Sequence variants of a nanobody modelled against bacterial ferredoxin

The target was a bacterial ferredoxin, with the sequence: MSDWVRVACADEVQAGTPFATTLDDDALLLARLGDDIVALEDLCTHDGSEISGGCIVDGAIECPRHGARFCLRTGEVLSPPAYEGLHVFPVRIEDGAVWVRDDRWD

The starting nanobody, numbered sequentially and not by an antibody scheme, was: EVQLVESGGGLVQPGGSLTLSCAASGSLSSYAHAAWYRQAPGKKRELVAGIRLFGRTKYMDSVKGRFTISRDNAKNSVYLQMNSLRAEDTAVYYCAAKRAGANGSAYWGQGTLVTVSS

Structure prediction before any mutation:
């Protein structure tokens, strides 16, 4: 089981703006949705490009390359050209920081 | 539903090499994560190596530089190349495949035994 890793200051994650950071050596996307912060793989499953440069609309992020859309809360793919979802990581906000655990390999 | 079958295990001398193969009964392109785990007698199962859909890899520290994970989605297969084997690498090796997203399911093979003995 991987440990929790501090990945950002909580106040850096602005509503409506995808926030790019890393989890260990992997690209990580953070997004603020209401009072929550979610954490996902920053990797479009269509072509492997980072998706954090895209737009957030109605709780979904759209990949800037080819427009594949993903639900931020669930990671589900919502539109072509992607057909596989994104991993959503556990998040904990403590002491003004965002902590994420890489549970992919548990 | 996918079924995974490992092969390539066996007895090898320290310093030797083995290639493990994991054949899937269905398409691996629907599985964002594939991995090899191992379990030695009396120990917890531990991640050995993982590979994601676009080839990003993760290795446990003790195998970095010696083991290489790869996947071939056209052949529905995942491989583990093990070089410079040590007695401590002796274990049953399991292949796993996992879908991404909140409802991700994991499927496991039945394992293949690797014994490293002089």
């Amino acid at each position: 089981m991987s440990d929790w890793v501090r990945v950002a200051c909580a106040d850096e994650v602005q509503a409506g703006t995808p926030f790019a950071t890393t989890l260990d050596d992997d690209a990580l996307l953070l997004a603020r949705l209401g009072d929550d912060i979610v954490a996902l793989e920053d990797l479009c499953t269509h072509d492997g490009s980072e998706i954090s440069g895209g737009c957030i609309v109605d709780g979904a992020i759209e990949c800037p390359r080819h427009g594949a859309r993903f639900c931020l809360r669930t990671g589900e793919v919502l539109s072509p050209p992607a057909y596989e979802g994104l991993h959503v990581f556990p998040v904990r906000i403590e002491d003004g920081a965002v902590w994420v655990r890489d549970d992919r390999w548990d | 539903e996918v079924q995974l079958v490992e092969s390539g295990g066996g007895l090898v001398q320290p310093g030797g090499s083995l290639t493990l193969s994991c054949a899937a009964s269905g398409s691996l392109s629907s599985y964002a994560h594939a991995a090899w785990y191992r379990q030695a007698p009396g120990k917890k199962r531990e991640l050995v190596a993982g590979i994601r859909l676009f080839g990003r890899t993760k290795y446990m520290d003790s195998v970095k530089g010696r083991f290489t994970i790869s996947r071939d989605n056209a052949k529905n297969s995942v491989y583990l190349q093990m070089n410079s084997l040590r007695a401590e690498d002796t274990a049953v090796y399991y292949c796993a495949a996992k879908r991404a997203g909140a409802n991700g399911s994991a499927y496991w093979g039945q394992g293949t035994l690797v014994t490293v003995s002089s």

All structures and binding effects described here were predicted by a model, and experiments might show otherwise.

The first candidate changed binder histidine 33 to phenylalanine in CDR1, and lysine 98 to arginine and alanine 102 to lysine in CDR3. His33 had hydrogen-bonded to target Glu41 and rested against His87, Arg104 and Trp105. Lys98 had bonded to the backbone of target Arg104, and Ala102 to that of Thr74. Computed binding went up, and this candidate replaced the starting design as the reference. Phe33 kept the packing without the hydrogen bond, Arg98 added a bond to target His87, and Lys102 preserved the alanine's contacts. This comparison alone could not apportion the gain.

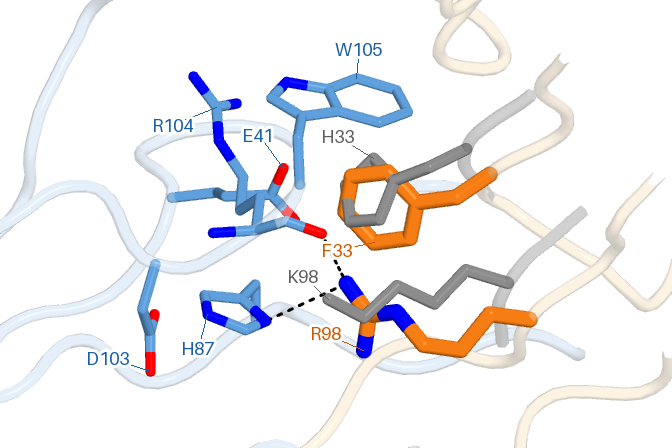
Histidine 33 to phenylalanine and lysine 98 to arginine, with old side chains gray, new ones orange, and target Glu41, His87, Arg104 and Trp105 blue. Only one of the repeated predictions is pictured each time, with dashes for its possible hydrogen bonds; the description keeps to bonds found in a majority of the models.

In CDR3, arginine 99 to serine replaced a residue that formed a salt bridge with target Glu84. Predicted affinity was essentially unchanged, and the reference was kept. Serine only grazed Glu84, suggesting that the bridge had contributed little, as is common for ion pairs exposed to water.

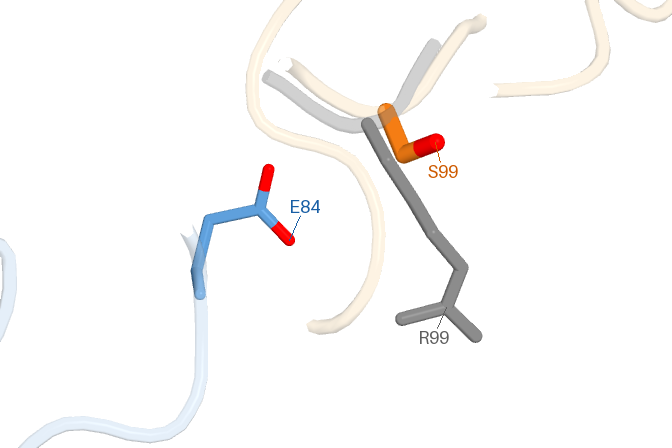
Arginine 99 to serine, beside target Glu84.

The next candidate combined arginine 52 to lysine and phenylalanine 54 to methionine in CDR2 with arginine 98 to threonine. Arg52 had paired with target Glu41, Phe54 had covered the target loop from Thr45 to Gly48, and Arg98 had bonded to target His87 and Arg104. Predicted affinity fell sharply. The binder could not be placed reliably, so the loss could not be traced to any one change.

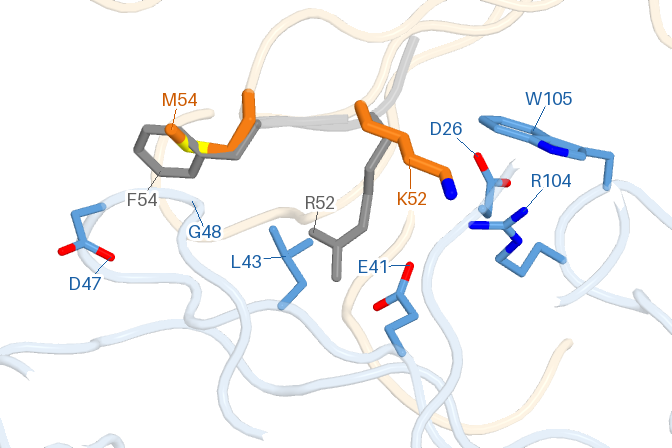
Arginine 52 to lysine and phenylalanine 54 to methionine, overlaid on the reference pose near target Asp26, Glu41, Leu43 and Asp47.

Glycine 55 to aspartate altered a CDR2 position with no persistent target contact. The candidate came out ahead in the prediction and became the reference. Asp55 also stayed clear of the target, but binder Arg52 gained a salt bridge to target Asp26 and binder Leu53 met target Thr45, while some other contacts were lost. An indirect effect on the loop's conformation was plausible, although the contacts did not settle the cause.

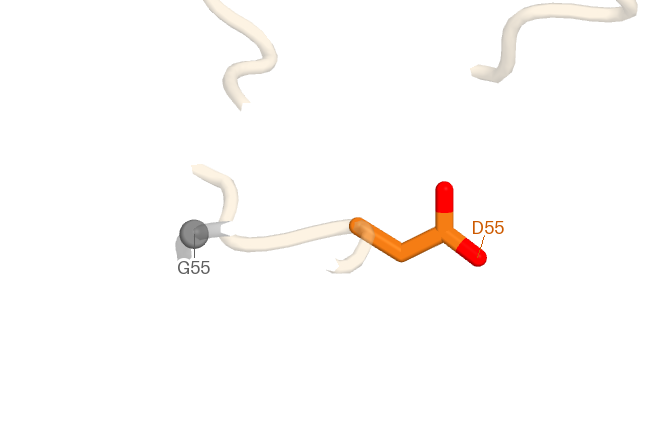
Glycine 55 to aspartate, with the previous binder overlaid on the new pose.

Glycine 50 to proline, phenylalanine 54 to threonine and arginine 56 to lysine were made together in CDR2. Phe54 had lain against target Leu43 and the Thr45 to Gly48 loop, whereas Gly50 had only brushed target Trp105, and Arg56 target Leu43 and Gly48. The candidate was predicted to bind far more weakly. No dependable complex emerged. Backbone strain from proline or loss of the aromatic ring could have contributed, but neither was isolated.

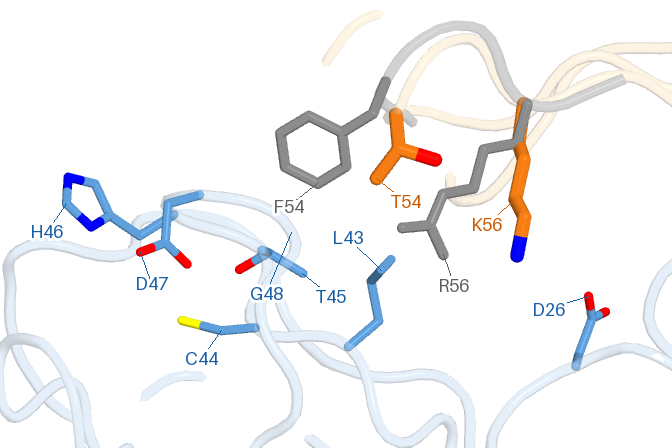
Phenylalanine 54 to threonine and arginine 56 to lysine, overlaid on the reference pose near target Asp26 and Leu43 to Gly48.

Phenylalanine 33 to histidine restored the starting residue at a position where the phenyl ring contacted target Glu41, His87, Arg104 and Trp105. Computed binding went down. Histidine retained the contacts other than Glu41 and did not recover its original hydrogen bond. The site appeared to prefer the less polar ring, which supported a role for Phe33 in the first candidate's gain.

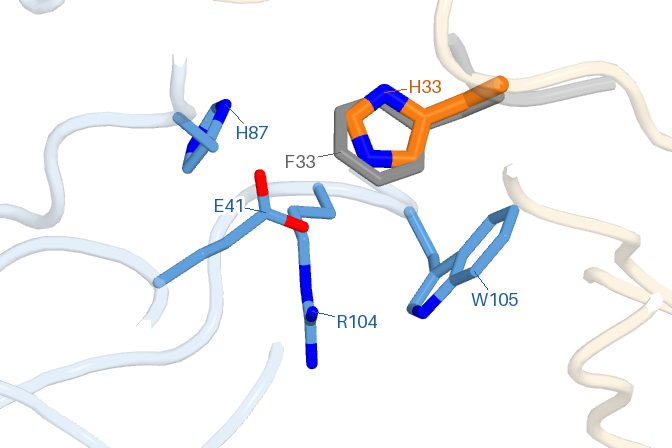
Phenylalanine 33 to histidine, among target Glu41, His87, Arg104 and Trp105.

Phenylalanine 33 to methionine put a flexible, nonpolar chain among the same target residues. The change was computed to be unfavorable. Methionine reached target Arg104 and Trp105 but no longer packed against Glu41 or His87, suggesting that hydrophobicity could not substitute for a broad, flat ring.

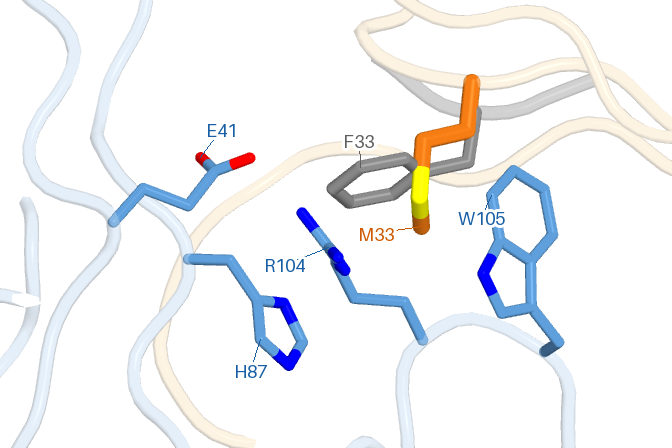
Phenylalanine 33 to methionine, with target Glu41, His87, Arg104 and Trp105.

Glycine 101 to arginine added a side chain where the CDR3 backbone hydrogen-bonded to target His87 and to the backbones of Leu86 and Val88. This candidate came out behind in the prediction. Those bonds disappeared, leaving only glancing contact with target Thr74, Leu86 and His87. Glycine probably allowed the two main chains to approach more closely than a large residue could.

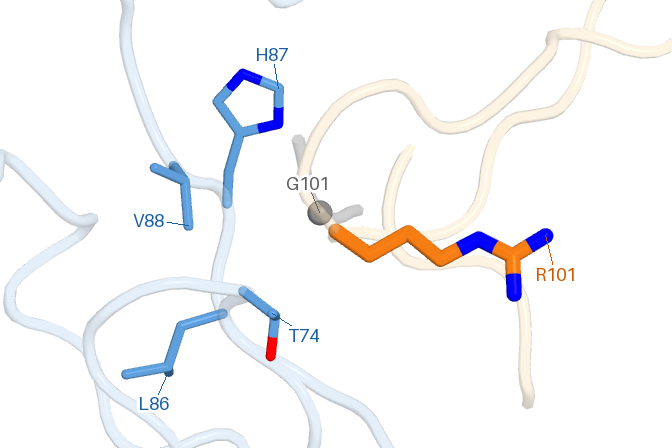
Glycine 101 to arginine, near target Thr74, Leu86, His87 and Val88.

Arginine 98 to serine shortened a side chain that lay along target Arg104 and bonded to the backbones of Arg104 and Asp106. Computed binding went down steeply. Serine made no lasting target contact, and binder Gly101 lost its bonds to target His87 and Val88. The long hydrogen-bond donor therefore seemed both to grip the target backbone and to help position the rest of CDR3.

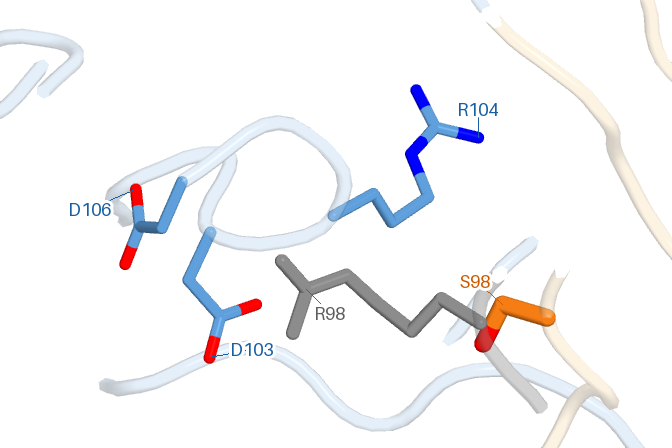
Arginine 98 to serine, with target Asp103, Arg104 and Asp106.

Arginine 99 to leucine changed a residue that, in this reference, only skimmed target His87. Predicted affinity fell. Leucine found no stable partner, and the backbone bond between binder Gly101 and target Val88 was lost. Since serine had been tolerated earlier, an unburied hydrophobic group disturbing the loop was a likelier cause than the missing charge.

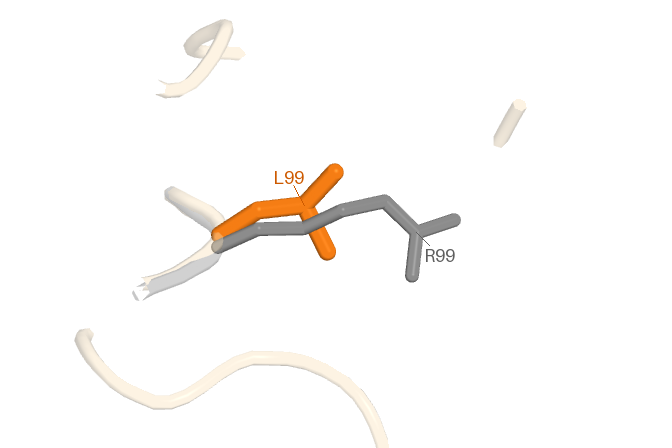
Arginine 99 to leucine in the binder's CDR3.

Phenylalanine 33 to leucine exchanged the ring lying against target Glu41, His87, Arg104 and Trp105 for a branched aliphatic group. The candidate was predicted to bind more weakly. Like methionine, leucine kept only Arg104 and Trp105, and binder Arg52 also lost its bridge to target Glu41. Together, the replacements at position 33 implied a preference for a side chain both aromatic and nonpolar.

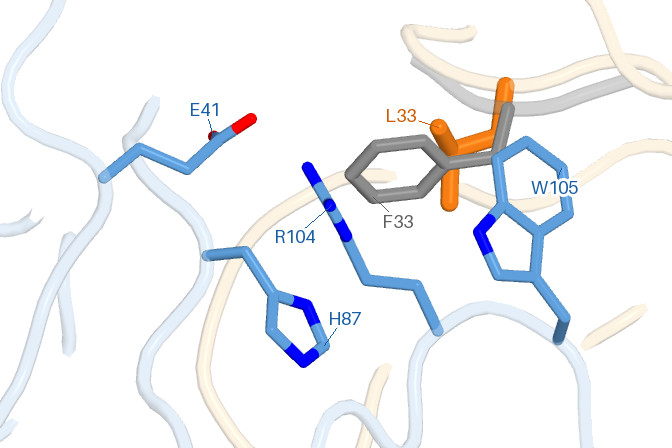
Phenylalanine 33 to leucine, among target Glu41, His87, Arg104 and Trp105.

Another candidate carried arginine 52 to histidine, leucine 53 to valine and phenylalanine 54 to tyrosine. Arg52 had bridged target Asp26 and Glu41, Leu53 had touched target Thr45, and Phe54 had covered target Leu43 and the adjoining loop. It came out far behind in the prediction, and its binding geometry was uncertain. Histidine, being shorter and mostly neutral, would be unlikely to sustain both salt bridges, but the individual effects were not resolved.

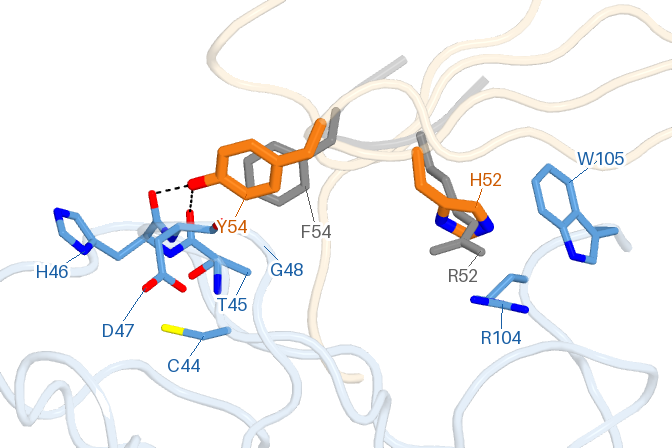
Phenylalanine 54 to tyrosine and arginine 52 to histidine, overlaid on the reference pose near target Cys44 to Gly48, Arg104 and Trp105.

Glycine 104 to threonine altered a binder CDR3 residue that had no consistent contact with the target. The candidate was predicted to bind more tightly and was carried forward as the reference. Thr104 made only marginal contact with target His87, which hardly explained the gain. A branched residue in place of flexible glycine may have steadied the loop in its bound shape.

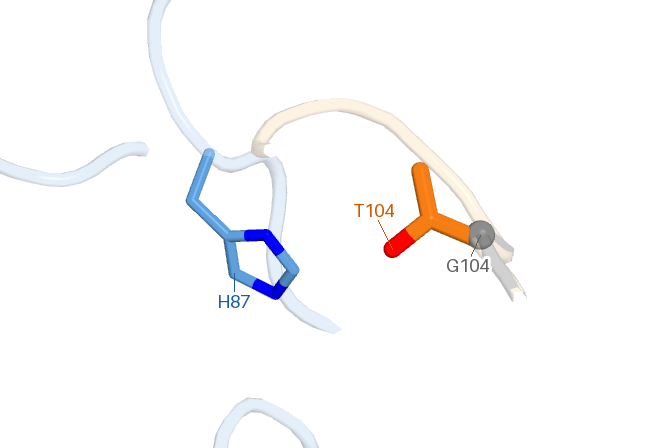
Glycine 104 to threonine, beside target His87.

Arginine 56 to asparagine removed a CDR2 charge that lightly touched target Leu43 and Gly48. The change was computed to be unfavorable. Asn56 barely reached target Asp26, while binder Arg52 gave up Asp26 for target Glu84 and the Gly85 backbone. Arg56 may have helped through general attraction to this acidic surface, or by keeping Arg52 oriented.

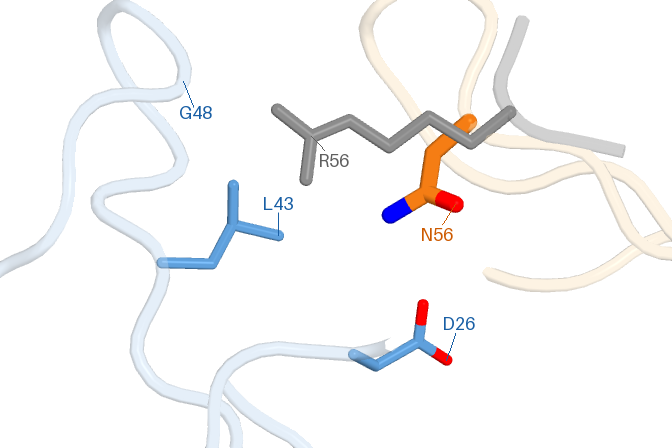
Arginine 56 to asparagine, with target Asp26, Leu43 and Gly48.

Lysine 102 to proline changed a CDR3 residue resting on target Val88. Predicted affinity fell by a wide margin. Proline still contacted Val88, but neighboring binder Gly101 lost its backbone bond to that residue. Proline restricts backbone angles and lacks an amide hydrogen, so it probably fitted poorly in a segment that bound through its main chain.

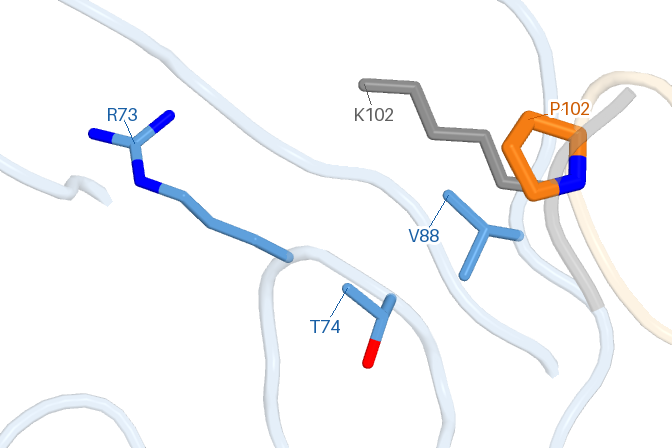
Lysine 102 to proline, near target Arg73, Thr74 and Val88.

Arginine 99 to tyrosine placed an aromatic ring where arginine had only slight contact with target His87. Computed binding went down. Tyrosine touched His87 just as lightly, and the contacts offered no explanation. Alongside serine and leucine, the result was consistent with a position that accepted polar residues more readily than bulky, largely hydrophobic ones.

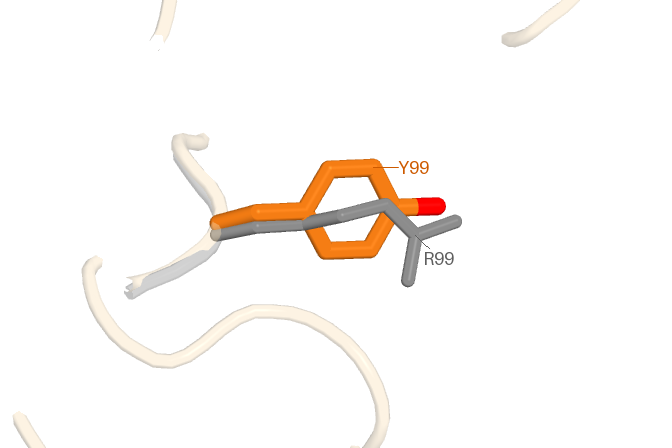
Arginine 99 to tyrosine in the binder's CDR3.

Phenylalanine 54 to tyrosine, now made alone, added a hydroxyl to the ring lying against target Leu43, Thr45, Asp47 and Gly48. The candidate came out behind in the prediction. Tyrosine kept that packing and added hydrogen bonds to the target backbone from Thr45 to Asp47, but binder Phe33, Tyr37 and Arg52 lost contacts elsewhere. The new bonds may not have repaid the cost of stripping water from the hydroxyl and adjusting the interface around it.

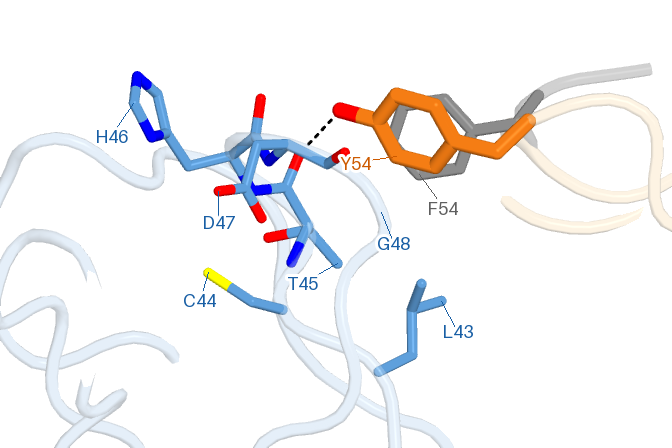
Phenylalanine 54 to tyrosine, against target Leu43 to Gly48.

Alanine 100 to isoleucine enlarged a CDR3 side chain seated against target Leu86 and His87. The candidate was predicted to bind more weakly. Isoleucine additionally reached target Gly85, but binder Gly101 lost its backbone bond to target Leu86. The extra bulk probably held the two main chains apart.

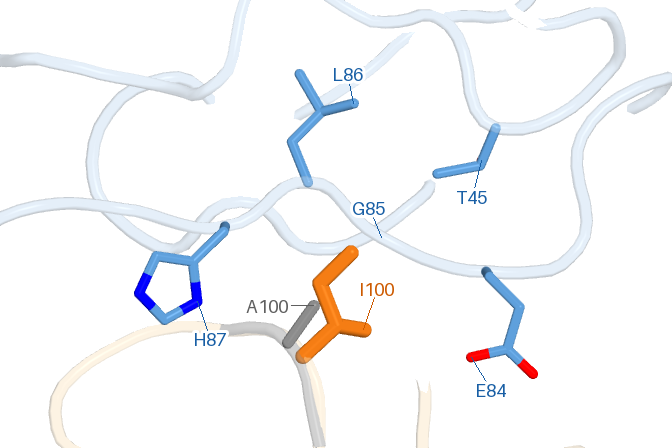
Alanine 100 to isoleucine, with target Thr45 and Glu84 to His87.

The best design overall carried histidine 33 to phenylalanine, glycine 55 to aspartate, lysine 98 to arginine, alanine 102 to lysine and glycine 104 to threonine. It was predicted to bind far more tightly than the starting nanobody, and its interface was modelled with confidence.

Its sequence was: EVQLVESGGGLVQPGGSLTLSCAASGSLSSYAFAAWYRQAPGKKRELVAGIRLFDRTKYMDSVKGRFTISRDNAKNSVYLQMNSLRAEDTAVYYCAARRAGKNTSAYWGQGTLVTVSS

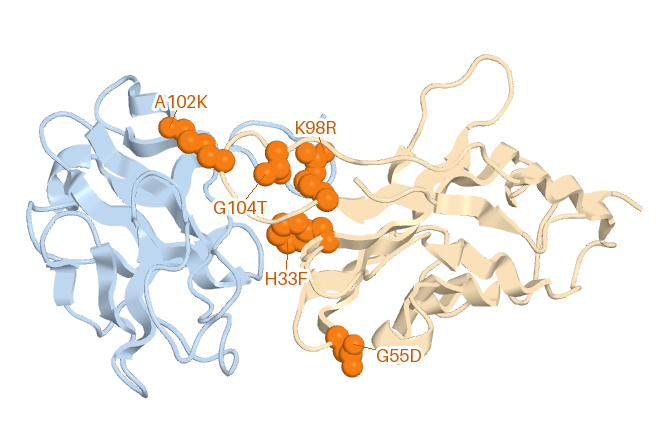
The final complex, with the target pale blue, the binder pale orange and side chains differing from the start shown as orange spheres.

The predictions favored a binder with nonpolar aromatic rings at two positions: Phe33 against target Glu41, His87, Arg104 and Trp105, and Phe54 against the target loop from Leu43 to Gly48. They also favored a long hydrogen-bond donor, Arg98, reaching the backbone of target Arg104. In CDR2, the preferred design retained Arg56 and paired Arg52 with target Asp26 and Glu41, although Arg52 was never changed alone. Binder Ala35, Tyr37, Leu47 and Lys58 surrounded target Trp105 but were not varied. In CDR3, small Ala100 and Gly101 appeared to permit backbone pairing with target Leu86 and Val88, while binder Asp55 and Thr104 were favored despite little or no direct contact. The predictions disfavored histidine or aliphatic residues at binder position 33, tyrosine at 54, asparagine at 56, a short side chain at 98, hydrophobic bulk at 99, large residues at 100 or 101, and proline at 102.